The nanobody covered a surface of an Acidobacteriota acylphosphatase made up of two helices, a loop bearing two methionines, and the strand that follows it. Binding was judged throughout from computed structures, and neither these nor the outcomes were tested by experiment.

Target sequence: MVARRFLITGQVQEVGYRFFVLRAAARHQVLGTVTNHPDGSVEVIAEGDRQAMADFKNDLATGPMMAEVTDIDETDIPVTGLFRDFRVDH

Starting nanobody: QVQLVESGGGLVQTGDSLRLSCAASGRTSNIVAMGWFRQAPGKERELVAAIYVKTGEIYYADFAKGRFTISRDNAKNMLYLRMSSLKPEDTAVYYCAAKVLGRFGGIPFSYLYWGQGTQVTVSS

Structure prediction before any mutation:
């Protein structure tokens, strides 16, 4: 079990990005949250298996067809064990 | 680093079918999604359909559902759009697009490559 914070920048809001992330998290059995930030970036907090996290990151960089991801800032964070699903947070 | 060449456009009548093709060449191993967009005169370019390489997941715009079929020949890096029950409002330039996943200094990013477009004209 590992935990990561991703900050995604680019054309990533109003292009279906958060719904795409929900689907990706379900595929990889990743728990956590996805949040739009007012500056146009998207934040993802994720807990899951180490191998699944690597595959999940590639999906974050891909995004839905309309999105264009120009950067992902990844930070290792402590595992909390507090997430029971993956959801959009506001 | 990726070249996309569309073909199969033309003038057809309302109710006809048409198949568009897109050949991808160059550094195609990093393509993670391919899709079709269209642009009618005076309108913004809009997504028609997309297919994601890893999962095979397919997306269709609402106007395309039930009428258009996207498909991909993975071995040949060919993308297709079969359009049926064509209407005058489908008249547009159709563009093939490929989303490429790249890395710089270990940081992943994505961007789109575009073909030159192929004209589809549907007459009454």
């Amino acid at each position: 079990m590992v935990a990561r914070r991703f900050l995604i920048t680019g054309q990533v809001q109003e292009v279906g990005y958060r719904f795409f992330v929900l689907r990706a998290a379900a595929r990889h059995q990743v728990l956590g949250t996805v949040t739009n930030h007012p500056d146009g970036s998207v934040e993802v907090i994720a807990e899951g298996d180490r191998q699944a996290m690597a595959d999940f990151k590639n999906d974050l960089a891909t995004g839905p067809m309309m999105a264009e991801v120009t950067d992902i800032d990844e930070t290792d964070i402590p595992v909390t064990g507090l997430f029971r699903d993956f959801r959009v947070d506001h | 680093q990726v070249q996309l060449v569309e073909s199969g456009g033309g003038l057809v009548q309302t109710g006809d079918s048409l198949r568009l093709s897109c050949a991808a060449s160059g550094r195609t191993s990093n393509i993670v999604a391919m899709g079709w967009f269209r642009q009618a005169p005076g309108k913004e370019r809009e997504l028609v359909a997309a297919i994601y390489v890893k999962t095979g997941e397919i997306y269709y715009a609402d106007f395309a559902k039930g009428r258009f079929t996207i498909s991909r020949d993975n071995a040949k890096n060919m993308l297709y759009l079969r359009m049926s029950s064509l209407k005058p409002e489908d008249t547009a330039v159709y563009y093939c697009a490929a989303k490429v996943l790249g890395r710089f200094g270990g940081i992943p990013f994505s961007y789109l490559y575009w073909g030159q477009g192929t004209q589809v004209t549907v007459s009454s």

Residues are numbered sequentially along each chain, not by an antibody scheme, and every replacement was in the binder. At the outset, the binder's framework residues Phe37 and Leu47 lay against the target's Met65 and Met66. CDR2 reached the target helix bearing Phe20, Arg23 and Arg27, while CDR3 extended from the target's Lys57–Thr62 helix across the loop to the Glu68–Asp73 strand.

## Round 1: positions 54, 58 and 110

The variant with arginine in place of Lys54, threonine in place of Ile58 and asparagine in place of Ser110 was predicted to bind better. Asn110 kept serine's hydrogen bonds to the target backbone at Ala61 and Val69, added one at Thr62, and packed against Glu68 and Val69. Its longer amide side chain plausibly bridged helix and strand more fully, although no replacement was tested alone. Arg54 retained a salt bridge to the target's Asp59 but approached the like-charged Arg27, and Thr58 made no lasting contact. This variant became the running best.

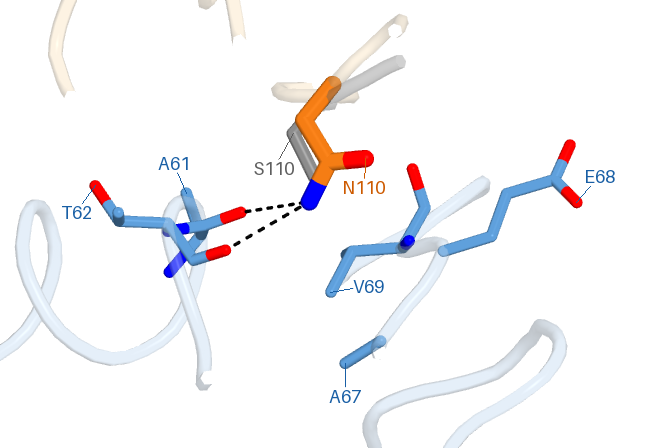
Asparagine in place of Ser110 near the target's Ala61, Thr62 and Val69, with the old side chain gray, the new one orange and target residues blue. Dashes in these pictures mark polar contacts in a single prediction; the text counts only contacts that most of the models share.

## Round 2: positions 97, 108 and 110

For predicted binding, lysine in place of Ala97, aspartate in place of Pro108 and glutamate in place of Asn110 were very harmful. Lys97 gained a hydrogen bond to the target's Met65 backbone as Lys99 lost its own, and Asp108 traded packing on the target's Ile72 for a salt bridge with Lys57. Glu110 no longer bonded to the target's Ala61 and Thr62, perhaps because a carboxylate cannot donate hydrogen bonds to backbone carbonyls.

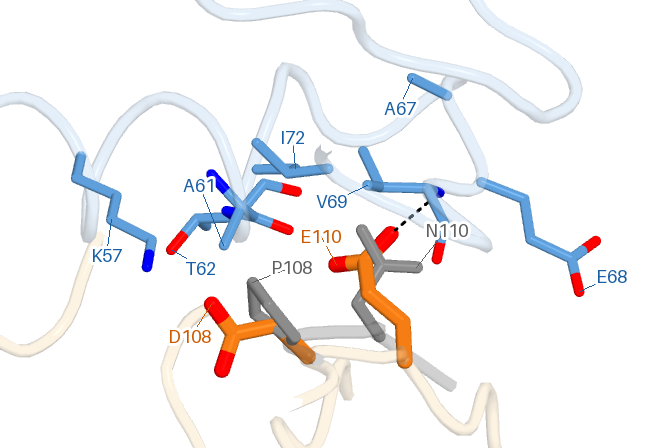
Glutamate in place of Asn110 and aspartate in place of Pro108, with the target's Lys57, Ala61, Thr62 and Val69.

## Round 3: positions 97, 99 and 110

When valine was introduced in place of Ala97, phenylalanine in place of Lys99 and aspartate in place of Asn110, the computed verdict was severe impairment. No reliable complex emerged. Lys99 had hydrogen-bonded to the target backbone at Thr62, Pro64, Met65 and Ala67, a site that a phenyl ring presumably could not satisfy.

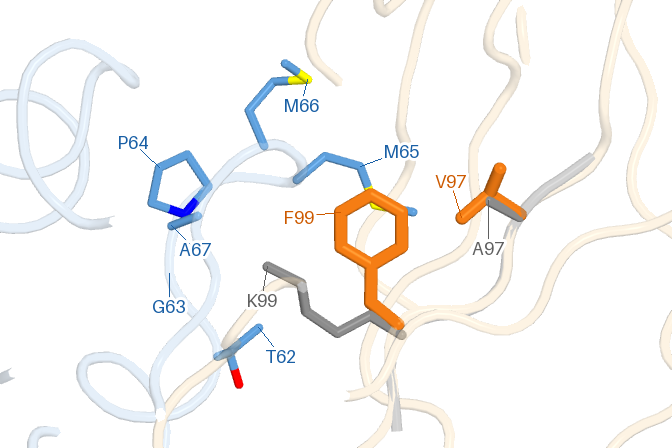
Phenylalanine in place of Lys99 and valine in place of Ala97, overlaid on the earlier pose beside target residues Thr62–Ala67.

## Round 4: positions 57, 99 and 110

With glycine in place of Glu57, tyrosine in place of Lys99 and leucine in place of Asn110, predicted binding weakened sharply. The binder could not be placed confidently. Glu57 had formed salt bridges with the target's Arg23 and Arg27, so three polar attachments were altered together, and any might have been responsible.

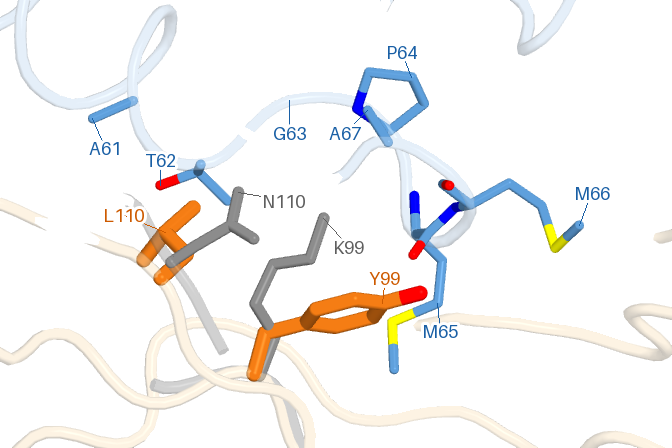
Leucine in place of Asn110 and tyrosine in place of Lys99, superimposed on the earlier pose beside target residues Ala61–Ala67.

## Round 5: positions 108, 109 and 110

With leucine introduced in place of Pro108, tyrosine in place of Phe109 and serine in place of Asn110, the modelled affinity fell steeply. Tyr109 took over the backbone pairing with the target's Val69, Ser110 had no stable contact, and Leu108 only grazed the strand. CDR3 appeared to have slipped out of register, which serine alone would not explain, since it had paired with Val69 in the starting design.

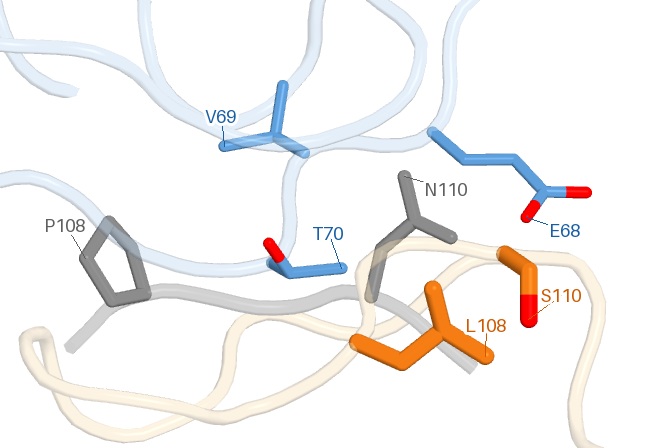
Serine in place of Asn110 and leucine in place of Pro108 near the target's Glu68–Thr70, with the old binder overlaid on the new pose.

## Round 6: positions 101, 110 and 112

The variant with phenylalanine in place of Leu101, serine in place of Asn110 and proline in place of Leu112 was predicted to bind much worse. Its pose was uncertain. Leu101 had rested on the target's Ala61 and Thr62, where a ring may have been too bulky; proline may also have distorted CDR3 near the target's Met65.

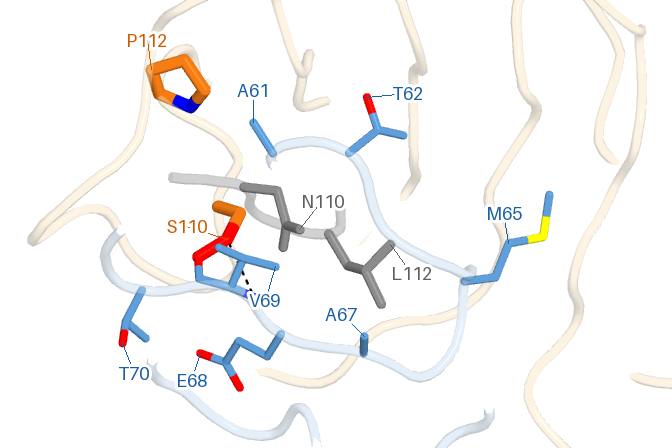
Serine in place of Asn110 and proline in place of Leu112, with the target's Ala61, Met65 and Val69.

## Round 7: positions 107 and 109

For predicted binding, arginine in place of Ile107 and tyrosine in place of Phe109 were beneficial. Isoleucine had merely packed against the target's Asp71, whereas arginine formed salt bridges with both Asp71 and Asp73. Tyr109 lay on the target's Thr70 as phenylalanine had, and Pro108 gained contact with its Lys57 and Ala61. Charge complementarity with the acidic strand was the likeliest explanation, though the arginine was not tested separately. Both replacements entered the running best.

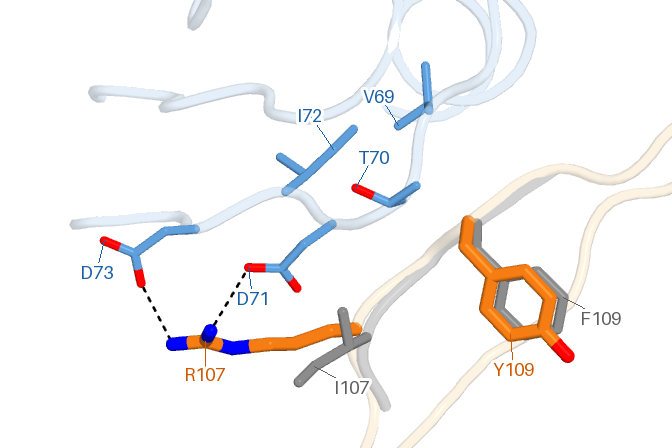
Arginine in place of Ile107 and tyrosine in place of Phe109, beside the target's Thr70, Asp71 and Asp73.

## Round 8: positions 59, 97 and 110

When isoleucine was introduced in place of Tyr59, tryptophan in place of Ala97 and leucine in place of Asn110, the prediction was marked impairment. No dependable pose was found. Tyr59 had made no persistent contact, but leucine could not reproduce asparagine's side-chain hydrogen bonds, and tryptophan may have crowded the space beside the target's Met65.

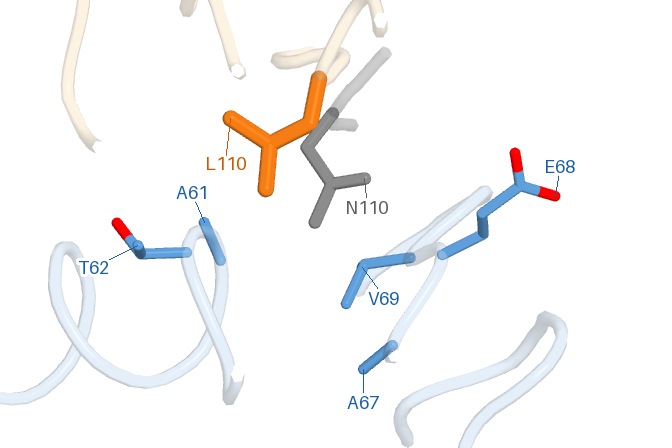
Leucine in place of Asn110, laid over the earlier pose near the target's Ala61, Thr62 and Val69.

## Round 9: positions 35, 99 and 110

With proline in place of Gly35, threonine in place of Lys99 and isoleucine in place of Asn110, predicted binding weakened greatly. The complex was poorly defined. Threonine was probably too short to reach the target's loop backbone, isoleucine offered no polar side chain, and proline, close to the target's Met65, may have strained the nanobody's fold.

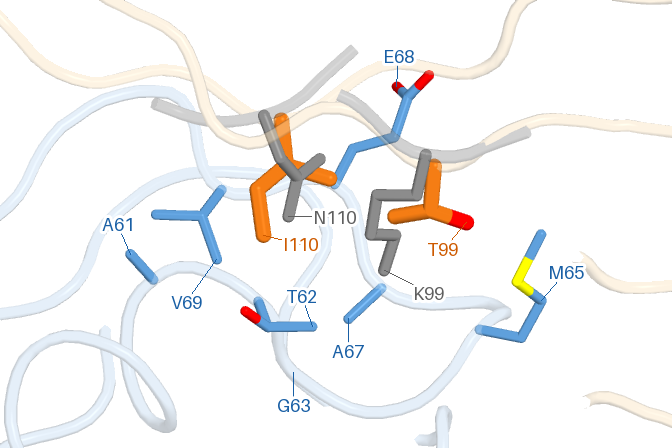
Isoleucine in place of Asn110 and threonine in place of Lys99, overlaid on the earlier pose with the target's Thr62, Met65 and Val69.

## Round 10: positions 103, 107 and 108

With asparagine introduced in place of Arg103, isoleucine in place of Arg107 and leucine in place of Pro108, the computed affinity dropped substantially. A like-charge approach to the target's Lys57 disappeared, but so did the salt bridges to Asp71 and Asp73. Leu108 made only glancing contacts, Tyr109 left the target's Thr70, and Asn110 lost its backbone pairing with Val69, suggesting that CDR3 had loosened from the strand.

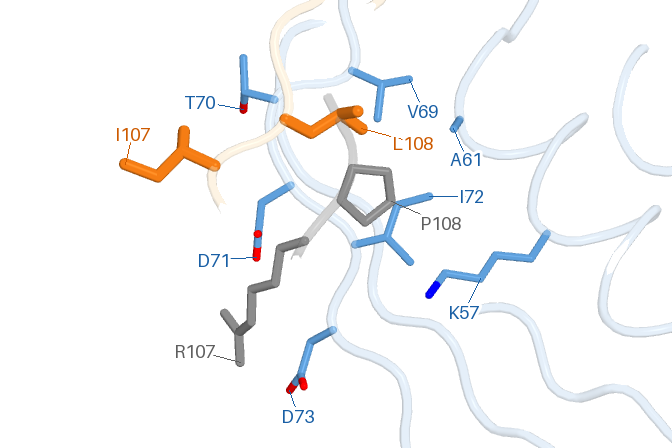
Leucine in place of Pro108 and isoleucine in place of Arg107, with the target's Lys57, Ala61 and Val69–Asp73.

## Round 11: positions 107, 108 and 111

The variant with isoleucine in place of Arg107, leucine in place of Pro108 and lysine in place of Tyr111 was expected to bind far worse. The salt bridges were again absent. Leu108 lay along the target's Val69–Ile72, without proline's contacts to the helix, and Tyr109 again left Thr70. Neither residue at position 111 engaged the target consistently.

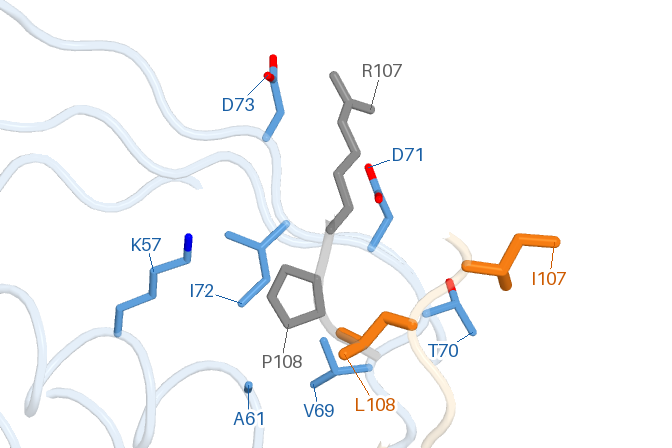
Leucine in place of Pro108 and isoleucine in place of Arg107, beside the target's Val69–Asp73 strand, Lys57 and Ala61.

## Round 12: positions 34 and 54

For predicted binding, valine in place of Met34 and histidine in place of Arg54 were highly detrimental. No credible pose resulted. The original residues had only brushed the target's Met65 and His28, respectively, so the contacts did not explain the loss.

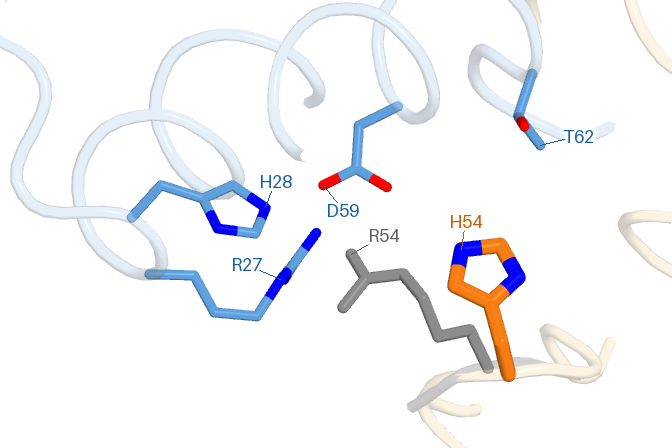
Histidine in place of Arg54, superimposed on the earlier pose near the target's Arg27, His28 and Asp59.

## Round 13: positions 55 and 112

When serine was introduced in place of Thr55 and arginine in place of Leu112, the modelled result was severe impairment. The binder's placement was unreliable. Thr55 had packed against the target's Arg27, and Leu112 had lightly touched Met65. Losing a methyl group or bringing a charge near that methionine could have contributed.

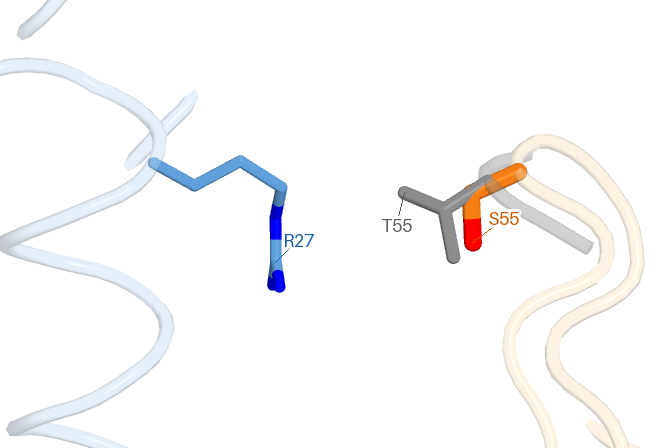
Serine in place of Thr55, laid over the earlier pose beside the target's Arg27.

## Round 14: positions 50, 54 and 97

With glutamate in place of Ala50, lysine in place of Arg54 and glycine in place of Ala97, predicted binding weakened drastically. No convincing complex formed in the model. Lys54 had been tolerated in the starting design, so suspicion fell on the two alanines bordering the target's Met65, particularly Ala50, where a charge replaced a nonpolar contact.

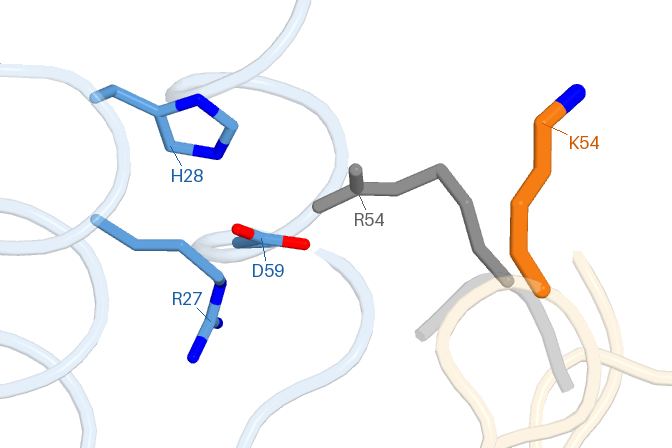
Lysine in place of Arg54, overlaid on the earlier pose with the target's Arg27, His28 and Asp59.

## Round 15: positions 59, 99 and 109

With arginine introduced in place of Tyr59, valine in place of Lys99 and leucine in place of Tyr109, the predicted affinity fell sharply. The pose was again undetermined. Valine could not supply lysine's hydrogen bonds to the target loop, a plausible cause, although the ring that had covered the target's Thr70 was removed too.

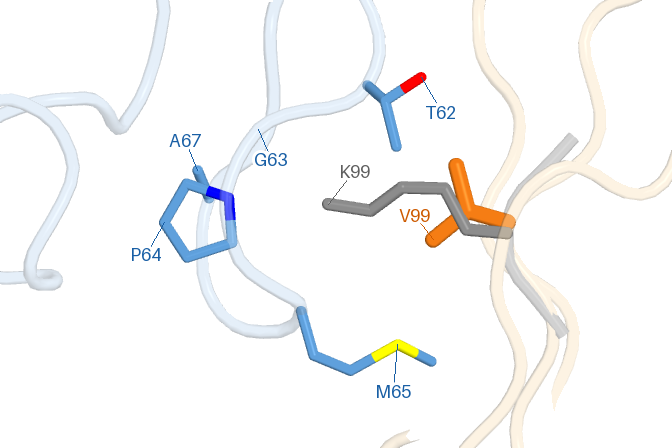
Valine in place of Lys99, superimposed on the earlier pose near the target's Thr62, Pro64, Met65 and Ala67.

## Round 16: positions 54, 108 and 111

The variant with glutamine in place of Arg54, leucine in place of Pro108 and lysine in place of Tyr111 was predicted to bind better. Leu108 kept proline's packing on the target's Lys57 and Ala61 and gained a backbone hydrogen bond with Ile72, plausibly through the amide hydrogen that proline lacks. Gln54 and Lys111 made no sustained contact. Leu108 had previously appeared only in poorer variants, all lacking Arg107, which suggested that it needed those salt bridges to hold it in position. The difference at position 54 could not be excluded, however. All three replacements joined the running best.

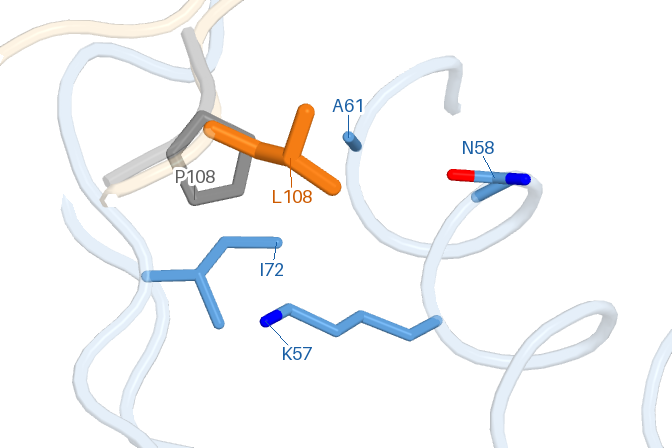
Leucine in place of Pro108, with the target's Lys57, Ala61 and Ile72.

## Round 17: positions 98, 108 and 112

For predicted binding, valine in place of Ala98, methionine in place of Leu108 and methionine in place of Leu112 made little difference. Met108 preserved leucine's contacts and also reached the target's Asn58. Met112 packed against the target's Met65, which Val98, like alanine, only skimmed. These nonpolar exchanges appeared tolerable but were not carried forward.

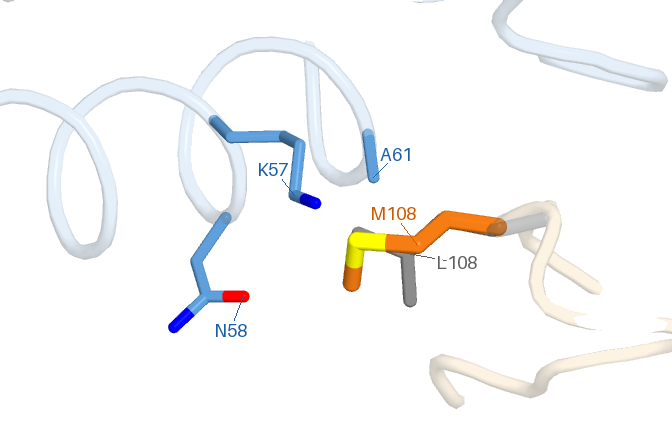
Methionine in place of Leu108, beside the target's Lys57, Asn58 and Ala61.

## Round 18: positions 107, 108 and 110

When asparagine was introduced in place of Arg107, histidine in place of Leu108 and glutamine in place of Asn110, the computed verdict was heavy impairment. Gln110 reproduced asparagine's contacts, so the cause probably lay with the other two. Asn107 formed no salt bridges, His108 lost both the helix packing and the bond to the target's Ile72, and Tyr109 left Thr70.

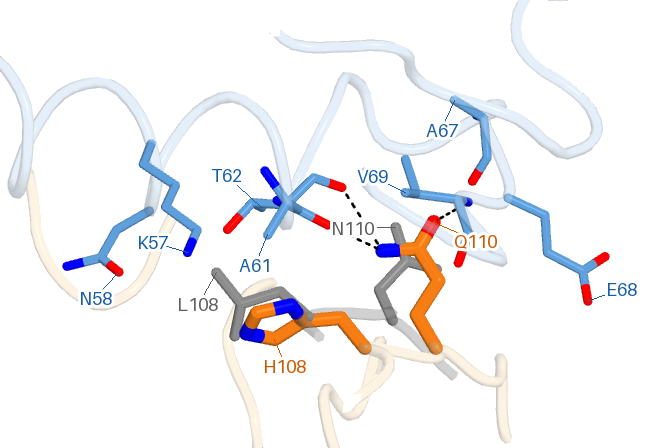
Glutamine in place of Asn110 and histidine in place of Leu108, with the target's Lys57, Ala61, Thr62 and Val69.

## The resulting design

The best design overall came from round 16. It carried Gln54, Thr58, Arg107, Leu108, Tyr109, Asn110 and Lys111, had a confidently modelled interface, and was predicted to bind far better than the starting nanobody.

Final sequence: QVQLVESGGGLVQTGDSLRLSCAASGRTSNIVAMGWFRQAPGKERELVAAIYVQTGETYYADFAKGRFTISRDNAKNMLYLRMSSLKPEDTAVYYCAAKVLGRFGGRLYNKLYWGQGTQVTVSS

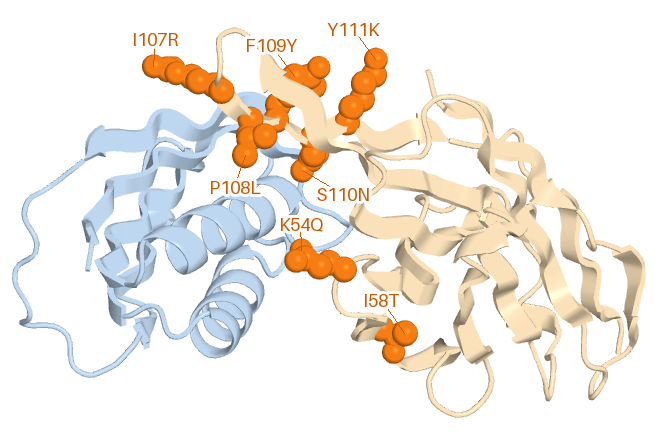
The final complex, with the target pale blue, the binder pale orange and side chains that differ from the start as orange spheres.

Because replacements were always combined, preferences at single positions remained inferences. The predictions favored a CDR3 that bonded to the target's exposed backbone, with lysine at binder position 99 reaching into the loop and an amide side chain at 110 linking Ala61, Thr62 and Val69. Along the strand, they favored arginine at 107 against the target's Asp71 and Asp73, an aromatic ring at 109 over Thr70 and, alongside that arginine, leucine or methionine at 108, packing on the helix and pairing with Ile72. The best design also kept Glu57 opposite the target's Arg23 and Arg27, and Phe37, Leu47 and Ala50 as a nonpolar seat for the loop's methionines.

The predictions disfavored variants that replaced Lys99, put acidic or hydrophobic residues at 110, removed the positive charge at 107, or brought charges, prolines or very bulky groups close to the target's Met65.